User: A phenylalanine sits beside a strand of greasy side chains on my target, a CMP/dCMP-type deaminase domain-containing protein from Bacteroidota.

Target: MTDHGYFLKKALEVAKRSLDKGNLPFGCIMTGPDDIILLEGENTVITDQNRIAHCEINLIRQLSSEVDLHFLEHCTLYASTEPCAMCAGAIFWSGIGTVVYALGKDAYHHIAGTCDPAHRLDMPVRRLLEQGGRSMTVLGPLLEEEAIACYEKWTGEKR

Starting minibinder: QLSRYDSFTGLSPEFRDRFMRIVARNYRRLFDEELANGADPAEARERLRERGQYSPEELKELFARYP

Predicted complex (target, then binder):
Amino acid sequence: MTDHGYFLKKALEVAKRSLDKGNLPFGCIMTGPDDIILLEGENTVITDQNRIAHCEINLIRQLSSEVDLHFLEHCTLYASTEPCAMCAGAIFWSGIGTVVYALGKDAYHHIAGTCDPAHRLDMPVRRLLEQGGRSMTVLGPLLEEEAIACYEKWTGEKR
Amino acid sequence: QLSRYDSFTGLSPEFRDRFMRIVARNYRRLFDEELANGADPAEARERLRERGQYSPEELKELFARYP
């Protein structure tokens, strides 16, 4: 049985590296069917000056359309924080079969200071992906206490 | 040998090669980051073992096969 906690900790380490580089604290990894870490994605919104350069987008952009969808349906994306609606859509179109996340969006917004509805695209990832035409697995939140601890020194989003 | 990837028995050799080039590019980016953080090449490969599960020998083979 796959140890999702182990891989979520790896995604949290990616998120920390993103924050250390001056970006938002988001990170993700993708594992193959044999539980090998194949790809990483960092948030680069600030360093790339690109508002949609989320870690999931940056990871998925590495996957060319040449990658077999039947292979990807056996891959898992591990995200430090619940993917937003944009990234959930990207995950759906990528062909990746499983998404696992640590910190839920509500908990993130409390930490980030972005609870104002005007600053949220509020759609649960599970709810959005259930509307898609292919079966997907969504797991999370998991390890929330450990995920929250990763933000102890972060001063939140500046809005 | 990159035997961990070979478990994808339904994949054509051409597709496996294209996918492994994507994987190699990702690990090369991570390797370059470790060099920028002060590691020499041997240290960088060892740090990547902890980060991504490939041994230093596997990383050398990966980079040599997919330049």

Advisor: That is the target's Phe71, and the strand carries Leu38 and Leu39. All structures and binding effects here are computed, not measured, and may be mistaken. Swapped residues are the binder's, and the partners they touch are the target's.

User: Take Gly10→Glu, Phe19→Met and Asn26→His. Gly10 has no partner. On helix 2, Phe19 touches Leu38, Val67 and Phe71, while Asn26 touches Leu39 and hydrogen-bonds to the Leu38 and Glu40 backbone. Will this mutant bind worse?

Advisor: No, better by prediction, so it becomes the baseline. Met19 adds Leu63, and His26 trades the Leu38 bond for one to Gln62. Flexible methionine may fit the hydrophobic patch better, though no swap is isolated.

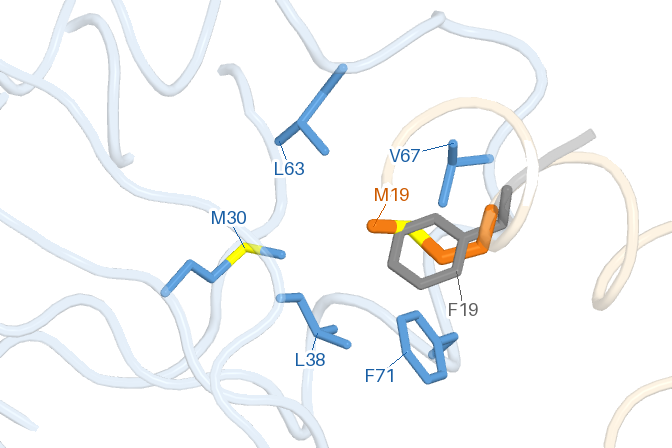
Phe19→Met near Leu38, Leu63, Val67 and Phe71, with the old side chain gray, the new orange and target residues blue. These views use one predicted model apiece and draw its polar contacts as dashes; some don't hold up in repeat predictions, and the text doesn't count them.

User: Ser3's backbone bonds to His74, Tyr54 rests on Ile36, and Pro56 is free. With Ser3→Glu, Tyr54→Phe and Pro56→Val, would binding suffer?

Advisor: Yes, badly in the model. None of the new residues holds a contact, and binder Tyr27 loses its bond to Ile37's backbone, perhaps loosening that edge.

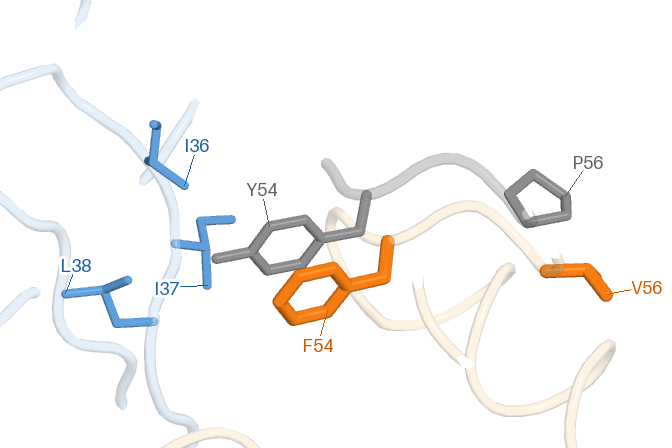
Tyr54→Phe and Pro56→Val, with Ile36, Ile37 and Leu38.

User: On helix 2, Phe15 touches Asp68, Arg29 bonds to Gln62, and Leu30 grazes Glu40. How does Phe15→Leu, Arg29→Ile, Leu30→Met fare?

Advisor: Far worse, as predicted, with no reliable placement on the target. Isoleucine cannot make arginine's hydrogen bond, which may contribute.

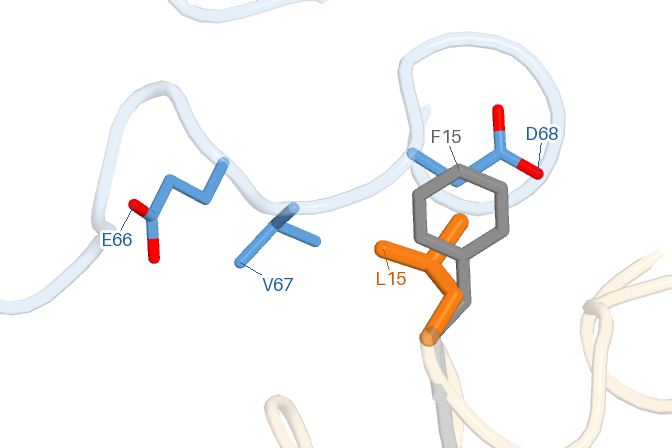
Phe15→Leu overlaid on the baseline pose, near Glu66, Val67 and Asp68.

User: Met19 fills the hydrophobic patch, Ile22 touches Leu39, Gln62, Leu63 and Ser64, and His26 bonds to Glu40 and Gln62. Is it a worse binder after Met19→Phe, Ile22→Leu and His26→Asn?

Advisor: Yes, predicted binding falls sharply, and the pose is uncertain. Two swaps undo earlier ones, and leucine's different branching may fit poorly.

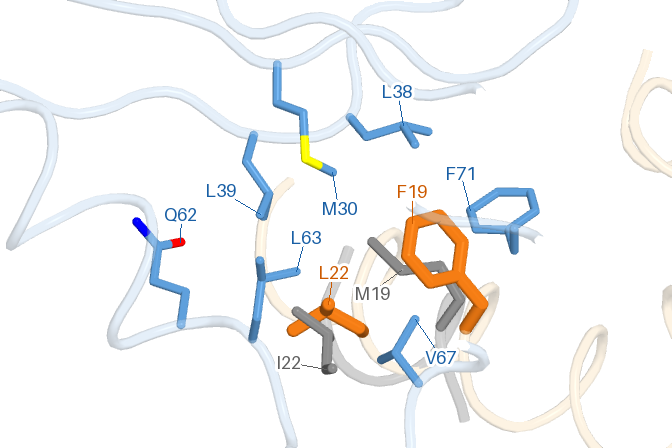
Met19→Phe and Ile22→Leu among Leu38, Leu39, Leu63 and Val67.

User: Arg18 bonds to Glu66's backbone, Leu30 grazes Glu40, and Glu50's backbone bonds to Lys10. Would Arg18→Tyr, Leu30→Val and Glu50→Lys improve our hit?

Advisor: No, a large predicted setback, without a dependable pose. Removing a positive charge beside Glu66 and adding one near Lys10 could both hurt.

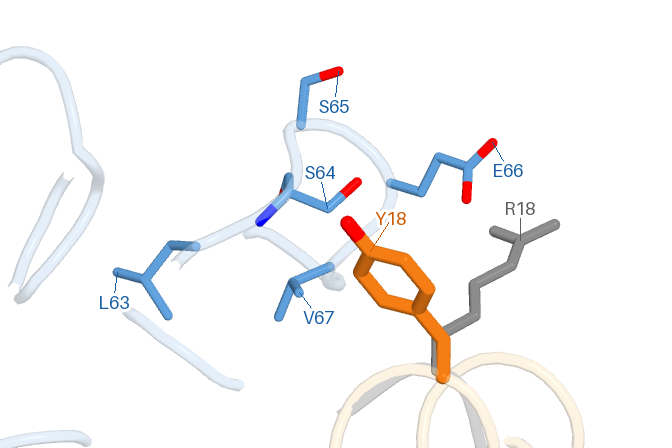
Arg18→Tyr overlaid on the baseline pose, near Ser64 and Glu66.

User: Tyr5 touches His70 and Phe71, Val23 touches Leu38, and Gln53 bonds to the Asp35 and Ile37 backbone. Will Tyr5→Met, Val23→His, Gln53→Ile bind worse?

Advisor: Yes, much worse in the model, which finds no convincing arrangement. Bulky, polar histidine may suit Leu38 poorly.

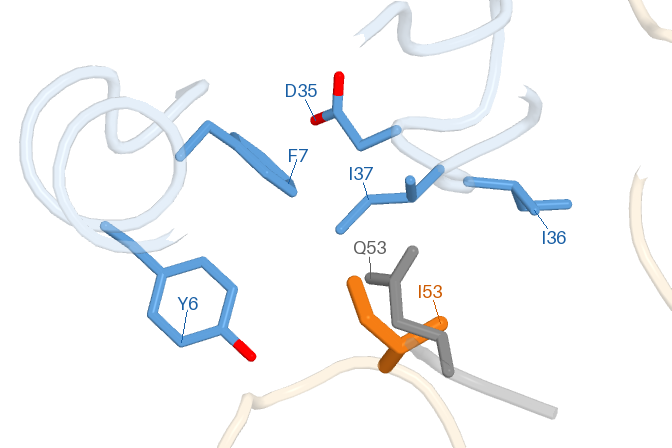
Gln53→Ile near Asp35, Ile36 and Ile37.

User: Phe8 touches Phe71 and bonds through its backbone to Asp34, Arg51 pairs with Glu40 beside Arg17, and Gln53 has those backbone bonds. Would binding suffer with Phe8→Met, Arg51→Lys and Gln53→Trp?

Advisor: Yes, a steep drop is predicted, with no trustworthy pose. Lysine keeps the charge but has less reach, and tryptophan may crowd the loop.

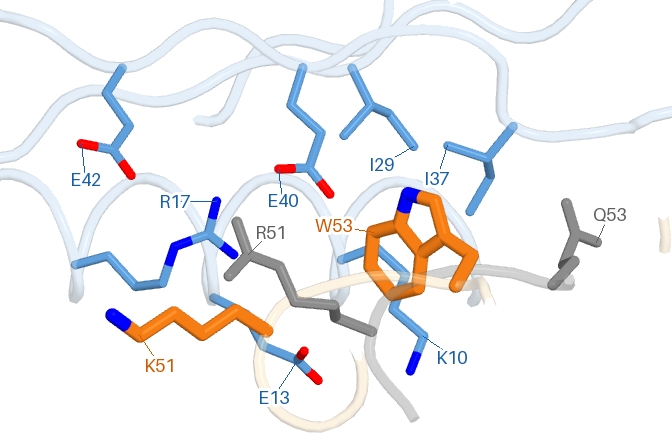
Gln53→Trp and Arg51→Lys near Arg17, Ile37 and Glu40.

User: How about Ser3→Pro, Tyr5→Arg and Glu46→Ser? Ser3 bonds to His74, Tyr5 leans on His70 and Phe71, and Glu46 is free.

Advisor: It is predicted to fare far worse, and its placement is unresolved. Proline restricts the backbone and arginine removes an aromatic ring; either might matter.

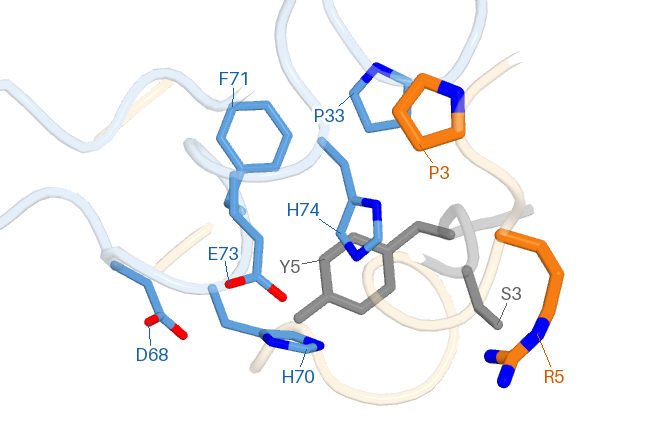
Tyr5→Arg and Ser3→Pro near His70, Phe71 and His74.

User: Ile22 nestles against Leu39 and Leu63, Glu50 bonds to Lys10, and Gln53 to Asp35 and Ile37. Is binding worse after Ile22→Arg, Glu50→Ala and Gln53→Asn?

Advisor: Yes, far worse by prediction, with no settled pose. A charge between leucines is plausibly costly.

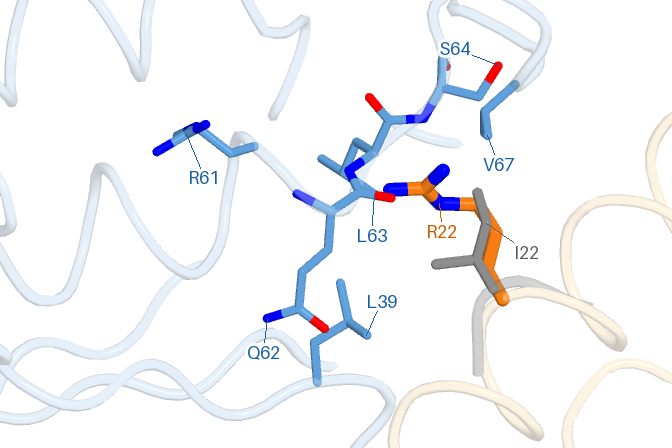
Ile22→Arg overlaid on the baseline pose, near Leu39, Gln62 and Leu63.

User: His26 bonds to Glu40 and Gln62, Arg29 to Gln62, and Glu50 to Lys10. Would His26→Leu, Arg29→Lys and Glu50→Asp be an improvement?

Advisor: No, a major computed setback, again without a credible pose. Leucine cannot replace histidine's side-chain hydrogen bonding, a possible cause.

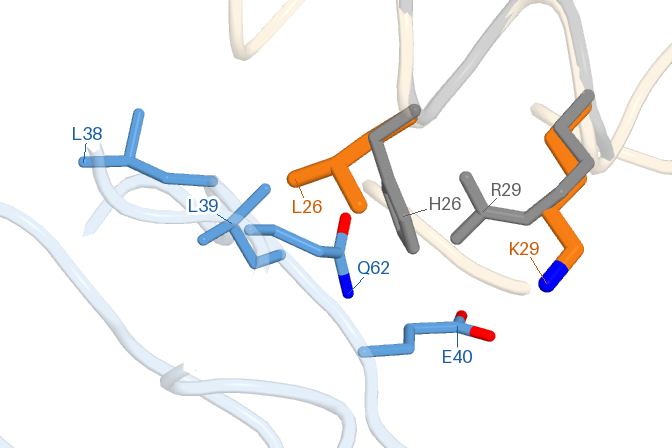
His26→Leu and Arg29→Lys overlaid on the baseline pose, near Glu40 and Gln62.

User: Ile22 and Val23 cover Leu39 and Leu38, and Gln53 bonds to Asp35 and Ile37. Will Ile22→Met, Val23→Ile, Gln53→Gly bind worse?

Advisor: Yes, much worse in the model, with no clear docking. The helix swaps stay hydrophobic, so shape may matter there.

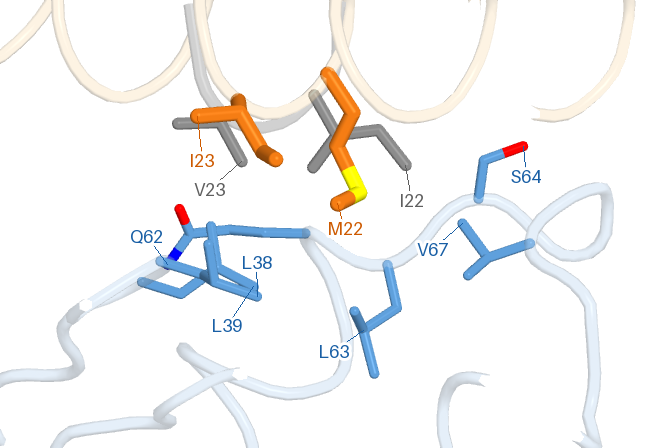
Ile22→Met and Val23→Ile near Leu38, Leu39 and Leu63.

User: Asp6, on helix 1, grazes Asp34, Phe15 touches Asp68, and Tyr54 touches Ile36. Would binding suffer with Asp6→Ala, Phe15→Gly and Tyr54→Phe?

Advisor: No, predicted binding improves greatly, giving a new baseline. Ala6 sits against Asp34 with a backbone hydrogen bond, and binder Ser7 reaches Ile36 and Phe71. Gly15 touches nothing, and Phe54 keeps Ile36. Removing an acid beside an acid may let helix 1 approach. Tyr54→Phe also appeared in a losing mutant, so its own effect is unclear.

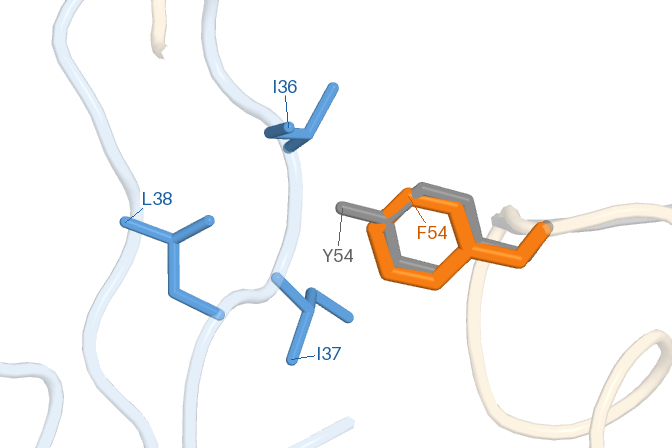
Tyr54→Phe near Ile36, Ile37 and Leu38.

User: Met20 is free, Leu30 grazes Glu40, and Gly52, on helix 3, grazes Ile37. How does Met20→Lys, Leu30→Ile, Gly52→Thr fare?

Advisor: Far worse in the prediction. Thr52 leaves Ile37, and binder residues 5 to 7 lose packing on Asp34 and Ile36. The local contacts don't explain that distant loss.

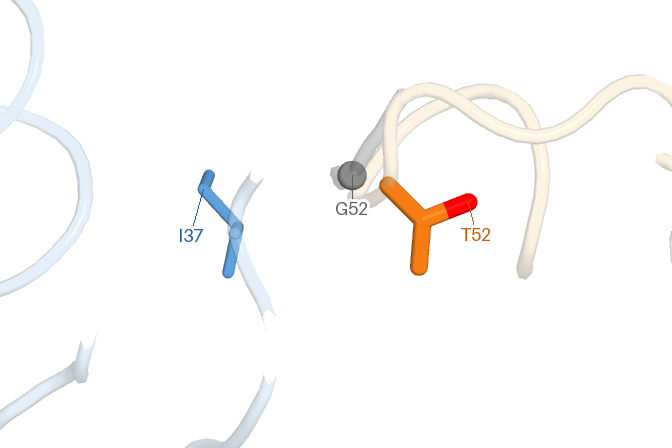
Gly52→Thr beside Ile37.

User: Gln1 and Glu58 are free, while Gln53 touches Ile36 and bonds to Asp35 and Ile37. Is it a worse binder after Gln1→Ser, Gln53→Gly and Glu58→Asp?

Advisor: No, it is expected to bind better and becomes the baseline. Gly53 merely brushes Ile36, but binder Ser7 gains Leu38, Ser12 bonds to Asp68, and Arg18 reaches Ser64. The binder may reseat itself. Gln53's bonds look dispensable here, so losing them need not explain the earlier setbacks.

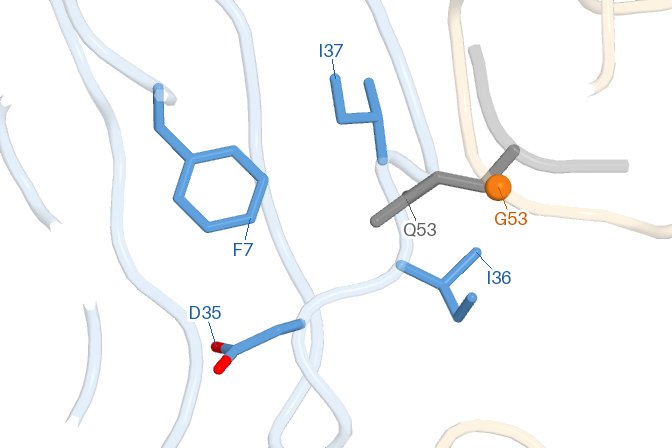
Gln53→Gly near Asp35, Ile36 and Ile37.

User: Gly52 now bonds backbone to backbone with Ile37, while Asp40 and Lys60 are free. Would Asp40→Ser, Gly52→Thr and Lys60→Glu improve our hit?

Advisor: No, a large predicted setback. Thr52 loses that bond, and the new contacts with Asp68 and Ser64 go. Both Thr52 mutants fare badly, suggesting little room for a side chain there.

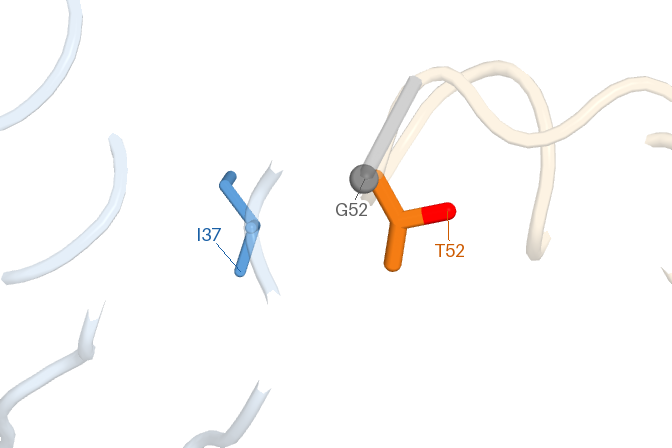
Gly52→Thr next to Ile37.

User: Tyr5 touches Ile36, Leu11 touches Asp68 and Phe71, and Glu33 forms a salt bridge with Lys21. Will Tyr5→Met, Leu11→Ile, Glu33→Asp bind worse?

Advisor: Yes, worse by prediction. Met5 moves to Leu38, Ile11 keeps only Phe71, and binder residues 6 and 7 lose their backbone bonds to Asp34. Asp33 drops the salt bridge, probably being too short.

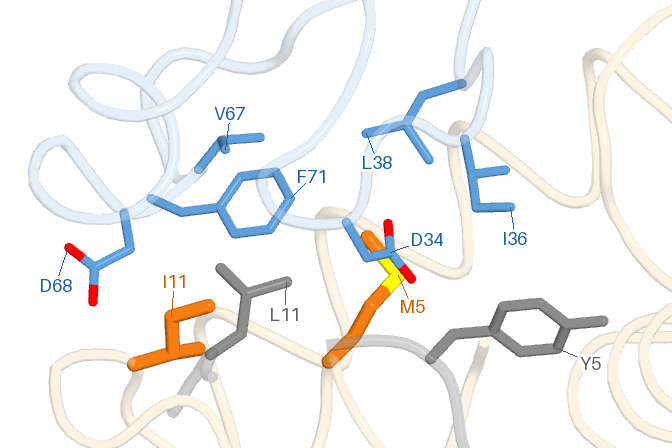
Leu11→Ile and Tyr5→Met near Ile36, Leu38, Asp68 and Phe71.

User: Ala6 and Ser7 bond to Asp34, Ser7 also touches Leu38 and Phe71, and Phe54 touches Ile36. Would binding suffer with Ala6→Ser, Ser7→Leu and Phe54→His?

Advisor: Yes, in the model it would. Ser6 adds a bond to Asp34 and His54 trades Ile36 for Ile37's backbone, but Leu7 loses Leu38 and serine's side-chain bond. Binder Arg18's salt bridge with Glu66 also breaks. Leucine's bulk may shift the binder.

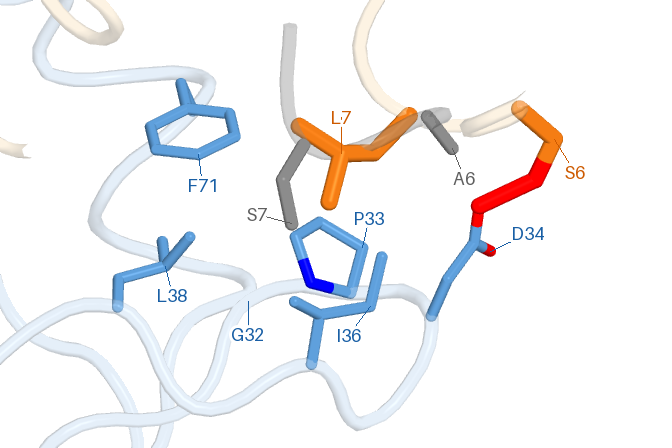
Ser7→Leu and Ala6→Ser near Pro33, Asp34 and Phe71.

User: Which design comes out best, and what does this target want?

Advisor: The baseline carrying Gln1→Ser, Asp6→Ala, Gly10→Glu, Phe15→Gly, Phe19→Met, Asn26→His, Gln53→Gly, Tyr54→Phe and Glu58→Asp, predicted to bind far better than the start: SLSRYASFTELSPEGRDRMMRIVARHYRRLFDEELANGADPAEARERLRERGGFSPEDLKELFARYP

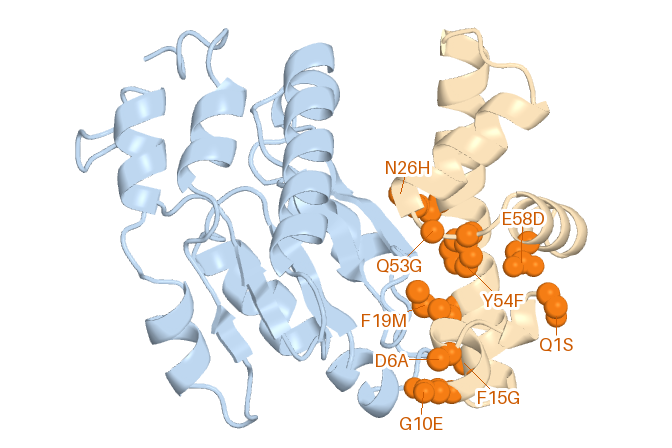
The final complex, target pale blue and binder pale orange, with changed side chains as orange spheres.

Swaps come in groups, so single-position lessons are inferences. The predictions favor hydrophobic binder residues Met19, Ile22 and Val23 over the target's Leu38, Leu39, Leu63 and Val67, with Leu11 on Phe71 and aromatic Tyr5 and Phe54 on Ile36. They favor small residues at binder positions 6 and 7 beside Asp34, glycines at 52 and 53, and His26 and Tyr27 hydrogen-bonding to the target's strand backbone. Around the rim, binder Arg18, Glu33 and Arg51 pair with Glu66, Lys21 and Glu40. They disfavor an acid facing Asp34, charged or reshaped side chains against the leucines, bulk at binder positions 7 and 52, and shortened salt-bridge partners.